The starting design is a nanobody against a tail assembly chaperone from Rothia, possibly just one domain of it.

Target: MSEKNYAFTRTSDKKAAGGAPVVKVKLRGKTWQVDPAALDDAELMEQLLAIDEGNPKGMFSAVESLLGAEAKQDVFETLRDPETGRVPMTLFTGFFTDMMNALNPNS

Starting design: QLQLVESGGGLVQAGGSLRLSCTASGSALYMGWFRQGPGKEREFVAYISSYGGSTYYADSVKGRFTISRDNAKNTLYLQMNSLKSEDTAVYYCAALSFTEPVRLVWGKGTRVTVSS

The two are predicted to dock like this:
């Protein structure tokens, strides 16, 4: 799969009474468990709006809020260039936008 | 490209009501309304998220305006009640588009004039 080609599965599991729905998103050859309720957060929304103004902090905050801190580290390792040891910003930005678009309700 | 088209603006007497619509060419996670009054900067009015349906309003419109969306129709609404002369503005629909780069996409606007 190319970096810009993704597949996703939307699951609204009724696992247990009171459990929050978890969306599974397939990106970069892995399946990520996403908590879309994290988007209902005014502080995150402010950071996301600031991306358009040139402050990229909201991209990192969204990945952590939606996936959790351990999974965010797994994202970095998945994207890390083994030759340089760095995580290219273009790959991280692409992962972020693909993740957010997979969460669109009509996508 | 995500495109947004507003409608429903017009002339209305103070105390009256008006409903604005914004039709999007595709889905967006966050959609909202902004407005620009004569001689003023564009200001936030209201937004709604696609998950949970959480809404947020500027203080100047709380209790008078209601934002809603119909995800099946990709349409955002703003119900404006108890209109005041200070609500006179061009009203813009906006949505946060997750492209490379991420950006806020704007409609052309629809004019609302509140006469006393």
């Amino acid at each position: 799969m190319s970096e810009k080609n993704y597949a996703f599965t939307r699951t609204s599991d009724k696992k247990a009474a009171g459990g929050a729905p978890v969306v599974k998103v397939k990106l970069r050859g892995k399946t990520w468990q996403v908590d879309p309720a994290a988007l209902d957060d005014a502080e995150l929304m402010e950071q996301l709006l600031a991306i358009d103004e040139g402050n990229p902090k909201g991209m990192f905050s969204a990945v952590e809020s939606l996936l959790g801190a351990e999974a965010k580290q797994d994202v970095f390792e998945t994207l890390r260039d083994p030759e340089t040891g760095r995580v290219p910003m273009t790959l991280f930005t692409g992962f972020f936008t693909d993740m957010m678009n997979a969460l669109n309700p009509n996508s | 490209q995500l495109q947004l088209v507003e409608s429903g603006g017009g002339l209305v007497q103070a105390g009256g009501s008006l409903r604005l619509s914004c039709t999007a060419s595709g889905s967006a996670l966050y959609m909202g309304w902004f407005r620009q009054g004569p001689g003023k900067e564009r200001e936030f009015v209201a937004y709604i998220s696609s998950y949970g349906g959480s809404t947020y309003y500027a203080d100047s419109v709380k209790g008078r305006f209601t934002i809603s969306r119909d995800n099946a129709k990709n349409t955002l609404y703003l119900q404006m009640n108890s209109l005041k002369s200070e609500d006179t503005a061009v009203y813009y629909c906006a949505a946060l588009s997750f492209t490379e780069p991420v950006r806020l996409v704007w409609g052309k606007g629809t004019r609302v004039t509140v006469s006393s």

All structures and binding effects here, however plausible, are computed rather than measured. Numbering runs sequentially along each chain. Mutated residues always belong to the binder, and their contact partners to the target.

The binder's Leu29, Tyr30, Tyr47 and Phe98 cover a hydrophobic, helical target surface that includes Leu39, Met45, Leu48, Phe96 and Met100. Hydrogen bonds reach the target's Asp40, Asp52 and Asn101, among others.

## Design 1

We put tyrosine in place of Ser27, which touches Asn104, and phenylalanine in place of Tyr47, which touches Met45. In this binder, the pair boosts predicted binding. The pose shifts, Tyr27 adds Pro105, and Phe47 adds Leu49. Broader nonpolar contact may explain the gain. This becomes the incumbent, the best design so far and the base for further mutations.

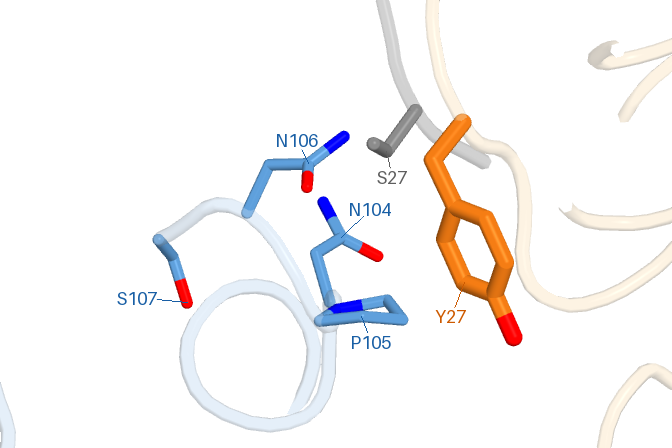
Tyrosine (new, orange) in place of Ser27 (old, gray), near target Asn104 and Pro105 (blue). Throughout, dashed lines are the polar contacts of just the one model drawn; the discussion ignores those that don't recur across predictions.

## Design 2

Lysine goes in place of Tyr56 (touching Ala42, Met45 and Glu46), valine in place of Leu96 (Leu48), and asparagine in place of Leu104 (Leu49 and Asp52). The prediction flags this as probably looser than the incumbent. The new asparagine adds hydrogen bonds, but Lys56 keeps only Ala42, and binder Leu29 leaves Met100 and Leu103. The lost packing may outweigh the polar gains.

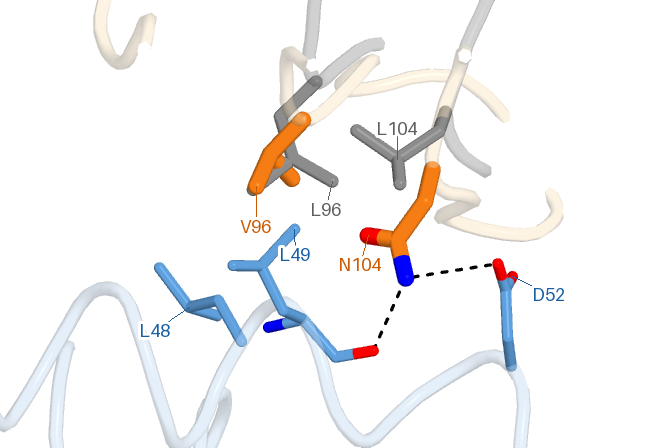
Asparagine in place of Leu104 and valine in place of Leu96, near target Leu48, Leu49 and Asp52.

## Design 3

We try arginine in place of Ser54, which hydrogen-bonds to Asp40, and leucine in place of Phe98, which lies against Phe96 and Met100. The computed result is a large loss in binding. No reliable pose emerges, so contacts cannot tell us why.

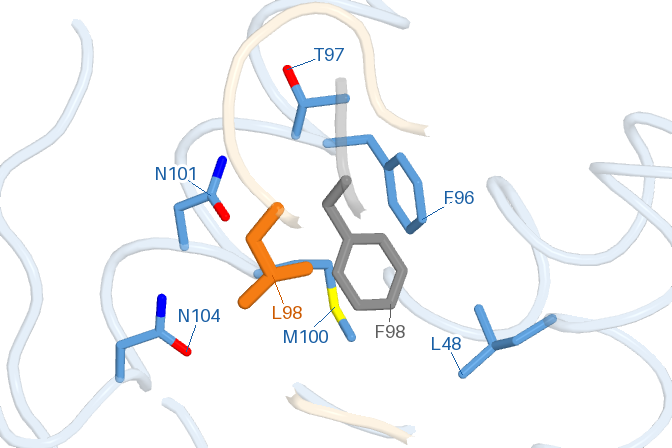
Leucine in place of Phe98, overlaid on the earlier pose, near target Phe96 and Met100.

## Design 4

Serine returns in place of Tyr27 (touching Asn104 and Pro105), with isoleucine in place of Leu29 (Leu39, Met100 and Leu103). This variant is expected to bind more tightly, and becomes the incumbent. Ser27 keeps Pro105, Ile29 keeps leucine's partners, and binder Ser49 gains a hydrogen bond to the Leu39 backbone. Isoleucine's branching may suit the shifted pose, though neither mutation is tested alone.

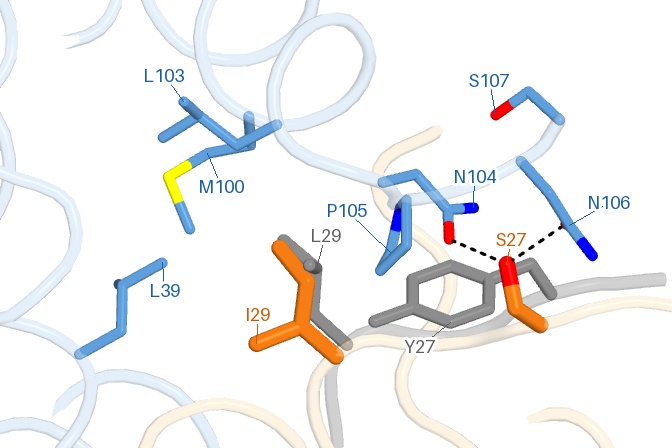
Isoleucine in place of Leu29 and serine in place of Tyr27, near target Leu39, Met100 and Pro105.

## Design 5

Tyrosine goes in place of Phe47, which rests on Met45 and Leu49, and serine in place of Thr99, which grazes Thr97. With both applied, predicted binding is sharply reduced. The binder cannot be placed with confidence, leaving the cost of these conservative changes unexplained.

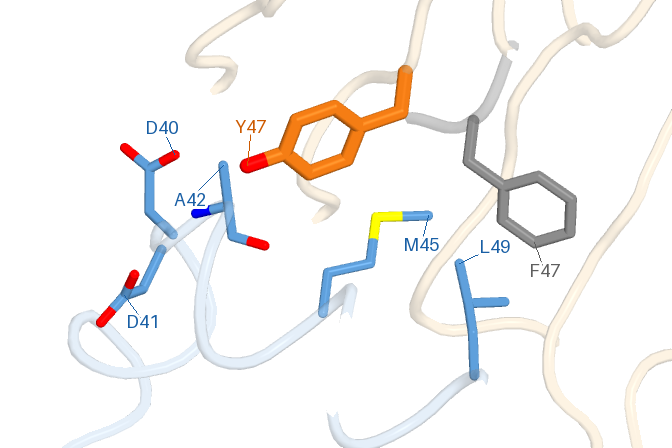
Tyrosine in place of Phe47, near target Met45 and Leu49.

## Design 6

Serine in place of Thr99, beside Thr97, now accompanies arginine in place of Leu104, which contacts Asp52. The computed reading is probably a large loss in affinity. Ser99 grazes Asn101, and Arg104 keeps only a backbone hydrogen bond to Asp52. The shifted pose may be responsible, as binder Ile29 loses Leu103 and binder Phe47 loses Leu49.

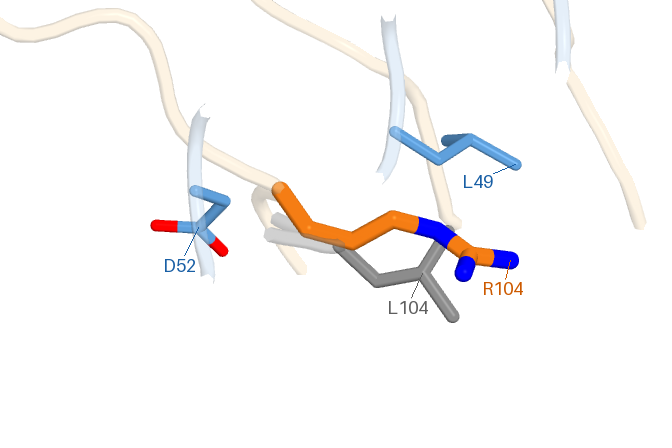
Arginine in place of Leu104, near target Leu49 and Asp52, with the old binder overlaid on the new pose.

## Design 7

Serines go in place of Tyr51 (touching Pro36, Leu39 and the Leu103 backbone) and Glu100 (Thr93 and Thr97). In this binder, they reduce predicted binding. Ser51 hydrogen-bonds to Asp40, while Ser100 finds no steady partner. The short side chains probably cannot cover the vacated surface.

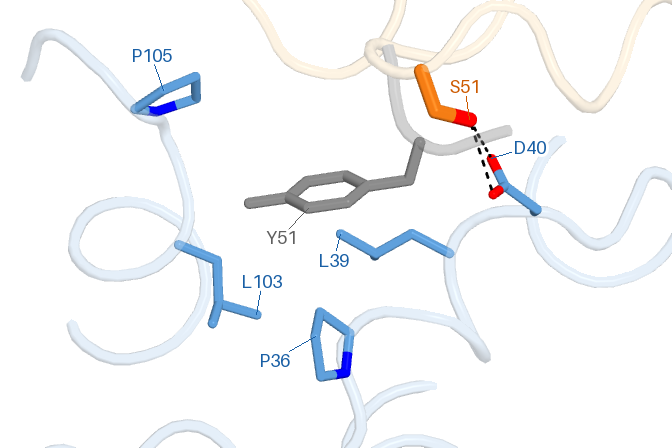
Serine in place of Tyr51, near target Pro36, Leu39 and Asp40.

## Design 8

We put glutamine in place of Ala28 and asparagine in place of Thr99, which skim Asn104 and Thr97 respectively. Modelled binding is probably indistinguishable from the incumbent's, and neither mutation is kept. Gln28 remains peripheral and Asn99 hydrogen-bonds to Asn101, but binder Ser49 loses its bond to Leu39. Gains and losses may cancel.

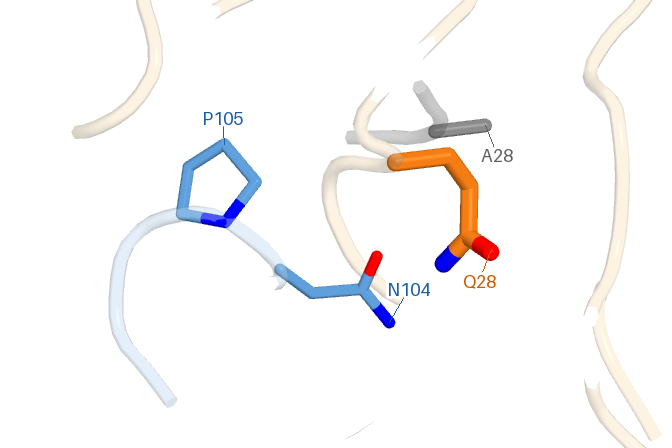
Glutamine in place of Ala28, near target Asn104 and Pro105.

## Design 9

Leucine goes in place of Tyr30, which hydrogen-bonds to the Leu39 backbone and covers Met45 and Leu48, and threonine in place of Tyr51, which touches Pro36, Leu39 and Leu103. The computed result is a large loss relative to the incumbent. No dependable pose remains, perhaps because both tyrosines supply packing and a hydrogen bond together.

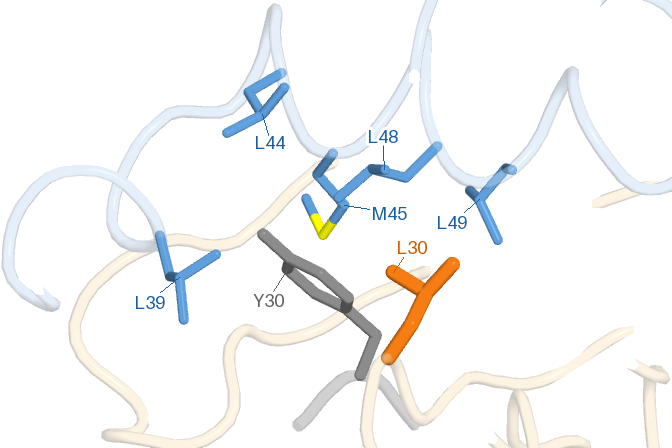
Leucine in place of Tyr30, overlaid on the earlier pose, near target Leu39, Met45 and Leu48.

## Design 10

We try asparagine in place of Ser27, against Pro105, and phenylalanine in place of Ser49, hydrogen-bonded to the Leu39 backbone. This variant is expected to bind less tightly. Asn27 keeps Pro105, while Phe49 presses on Leu39 and Asp40 without the hydrogen bond. Binder Tyr51 loses Leu39, which suggests crowding.

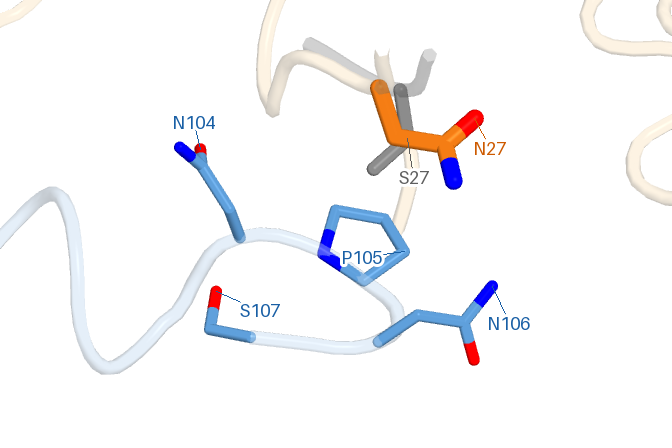
Asparagine in place of Ser27, near target Asn104 and Pro105.

## Design 11

Histidine goes in place of Tyr30 (touching Leu39, Met45 and Leu48), and aspartate in place of Glu100 (Thr93 and Thr97). With these applied, modelled binding is greatly reduced. The pose is uncertain, so we can only guess that the shorter side chains miss their partners.

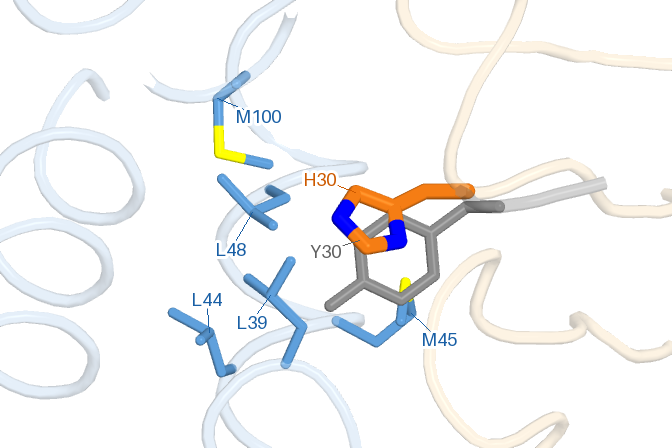
Histidine in place of Tyr30, near target Leu39, Met45 and Leu48.

## Design 12

We put asparagine in place of Phe98, against Phe96 and Met100, and tyrosine in place of Leu104, against Asp52. The prediction reads as a probable steep loss in affinity, without a trustworthy pose. As in design 3, removing the phenylalanine ring from a hydrophobic patch is a plausible but unisolated cause.

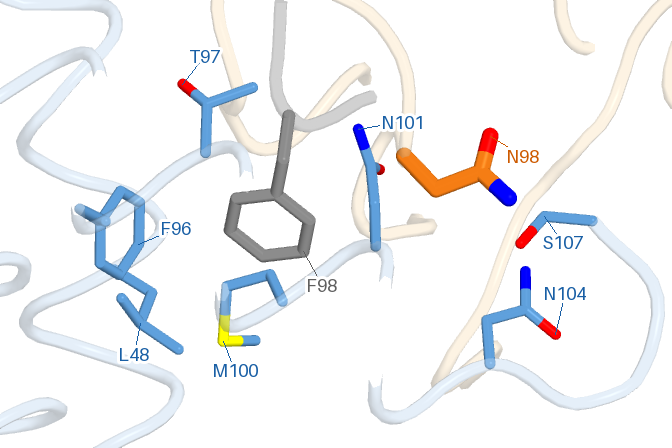
Asparagine in place of Phe98, near target Phe96, Met100 and Asn101.

## Design 13

Lysine goes in place of Ser27 (touching Pro105), glutamate in place of Ser54 (Asp40), and methionine in place of Leu96 (Leu48 and Leu49). Together they reduce predicted binding. The Lys27 backbone bonds to Asn104, and Met96 keeps leucine's partners. Glu54 gives up a side-chain hydrogen bond and brings negative charge beside Asp40, so repulsion is a likely contributor.

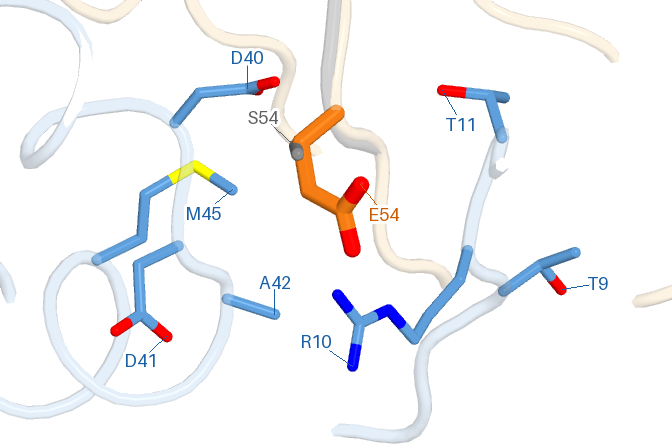
Glutamate in place of Ser54, near target Asp40 and Ala42, with the old binder overlaid on the new pose.

## Design 14

Serine in place of Tyr51 (touching Pro36, Leu39 and Leu103) accompanies leucine in place of Val102 (Ile51). The prediction flags this as probably far looser, and offers no reliable contacts. Every design lacking Tyr51 fares worse, which casts suspicion on that mutation.

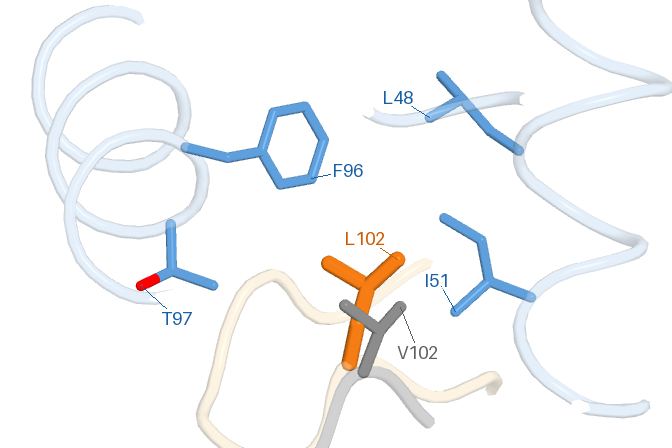
Leucine in place of Val102, near target Ile51 and Phe96.

## Design 15

We try leucine in place of Tyr30 (touching Leu39, Met45 and Leu48) and valine in place of Phe47 (Met45 and Leu49). The result is a large loss in computed binding. Leu30 loses Leu39, hydrogen bond included, and Val47 loses Met45. These smaller side chains apparently lack the rings' reach.

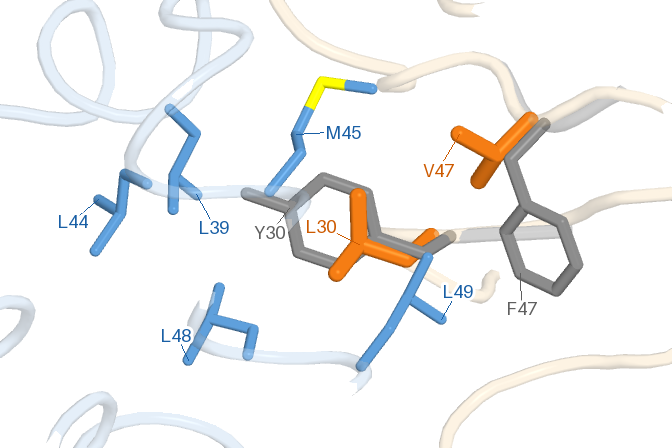
Leucine in place of Tyr30 and valine in place of Phe47, near target Leu39, Met45 and Leu49.

## Design 16

Threonine goes in place of Ser49, bonded to the Leu39 backbone, and tyrosine in place of Gly52, which brushes Asp40. This variant is expected to bind less tightly. Tyr52 reaches Ala37, but Thr49 only skims Leu39. Added bulk may shift the pose and cost the hydrogen bond.

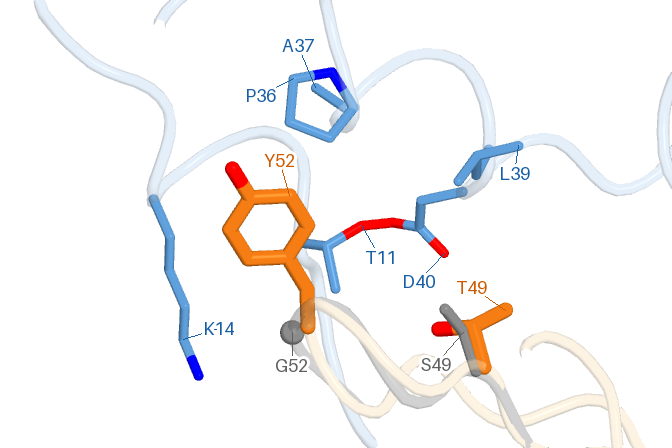
Tyrosine in place of Gly52 and threonine in place of Ser49, near target Ala37 and Leu39, with the old binder overlaid on the new pose.

## Design 17

We combine tyrosine in place of Phe47 (touching Met45 and Leu49), leucine in place of Val102 (Ile51), and arginine in place of Leu104 (Asp52). With these applied, predicted binding is enhanced, giving a new incumbent. The pose shifts, Tyr47 keeps both partners, Leu102 adds Met59, Thr93 and Phe96, and Arg104 forms salt bridges with Asp52 and Glu53.

Fuller packing and complementary charge probably help. Yet each mutation also appears in a much poorer design, so its company matters. In hindsight, serine in place of Thr99 may be the liability in designs 5 and 6, although its faint contacts do not explain why.

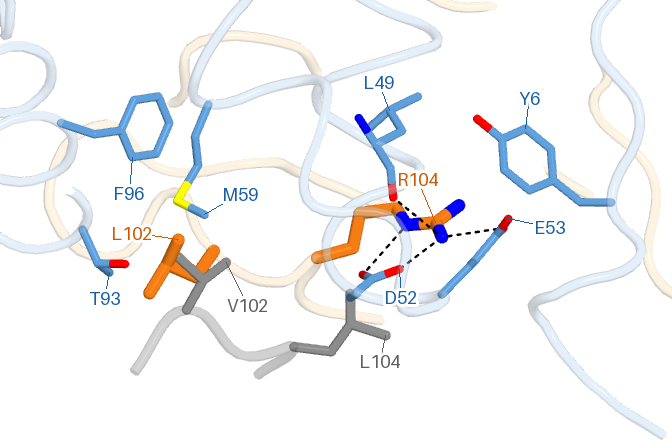
Leucine in place of Val102 and arginine in place of Leu104, near target Asp52, Glu53, Met59 and Phe96.

## What the target wants

Design 17 is the best overall, predicted to bind far better than the start. Its net changes are isoleucine in place of Leu29, leucine in place of Val102 and arginine in place of Leu104.

Final design: QLQLVESGGGLVQAGGSLRLSCTASGSAIYMGWFRQGPGKEREFVAYISSYGGSTYYADSVKGRFTISRDNAKNTLYLQMNSLKSEDTAVYYCAALSFTEPLRRVWGKGTRVTVSS

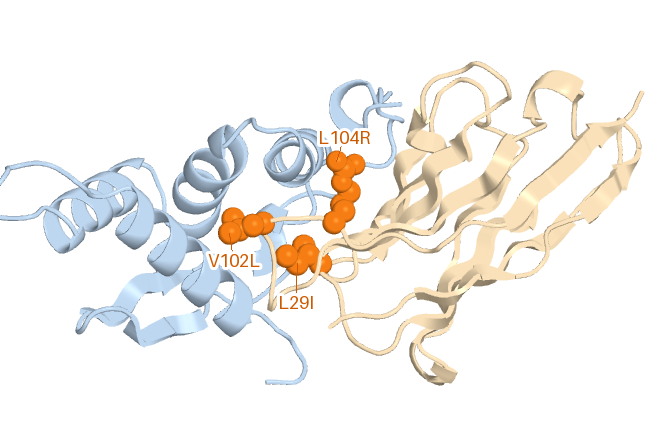
The final complex, with the target pale blue, the binder pale orange and side chains that differ from the start as orange spheres.

Because mutations come in groups, preferences at single positions remain inferences. The predictions favor aromatic binder residues on the hydrophobic helices: Tyr30 at Leu39, tyrosine or phenylalanine at position 47 over Met45 and Leu49, Tyr51 at Pro36, and Phe98 along the helix bearing Asn101. They also favor aliphatic packing from the binder's Ile29, Leu96 and Leu102, with Arg104 facing the target's acidic Asp52 and Glu53.

Near the target's Leu39 and Asp40, they favor keeping the binder's small Ser49, Gly52 and Ser54. They disfavor bulk or negative charge there, serine at binder position 99, shortening binder Glu100, and trading the interface's aromatic rings for smaller side chains.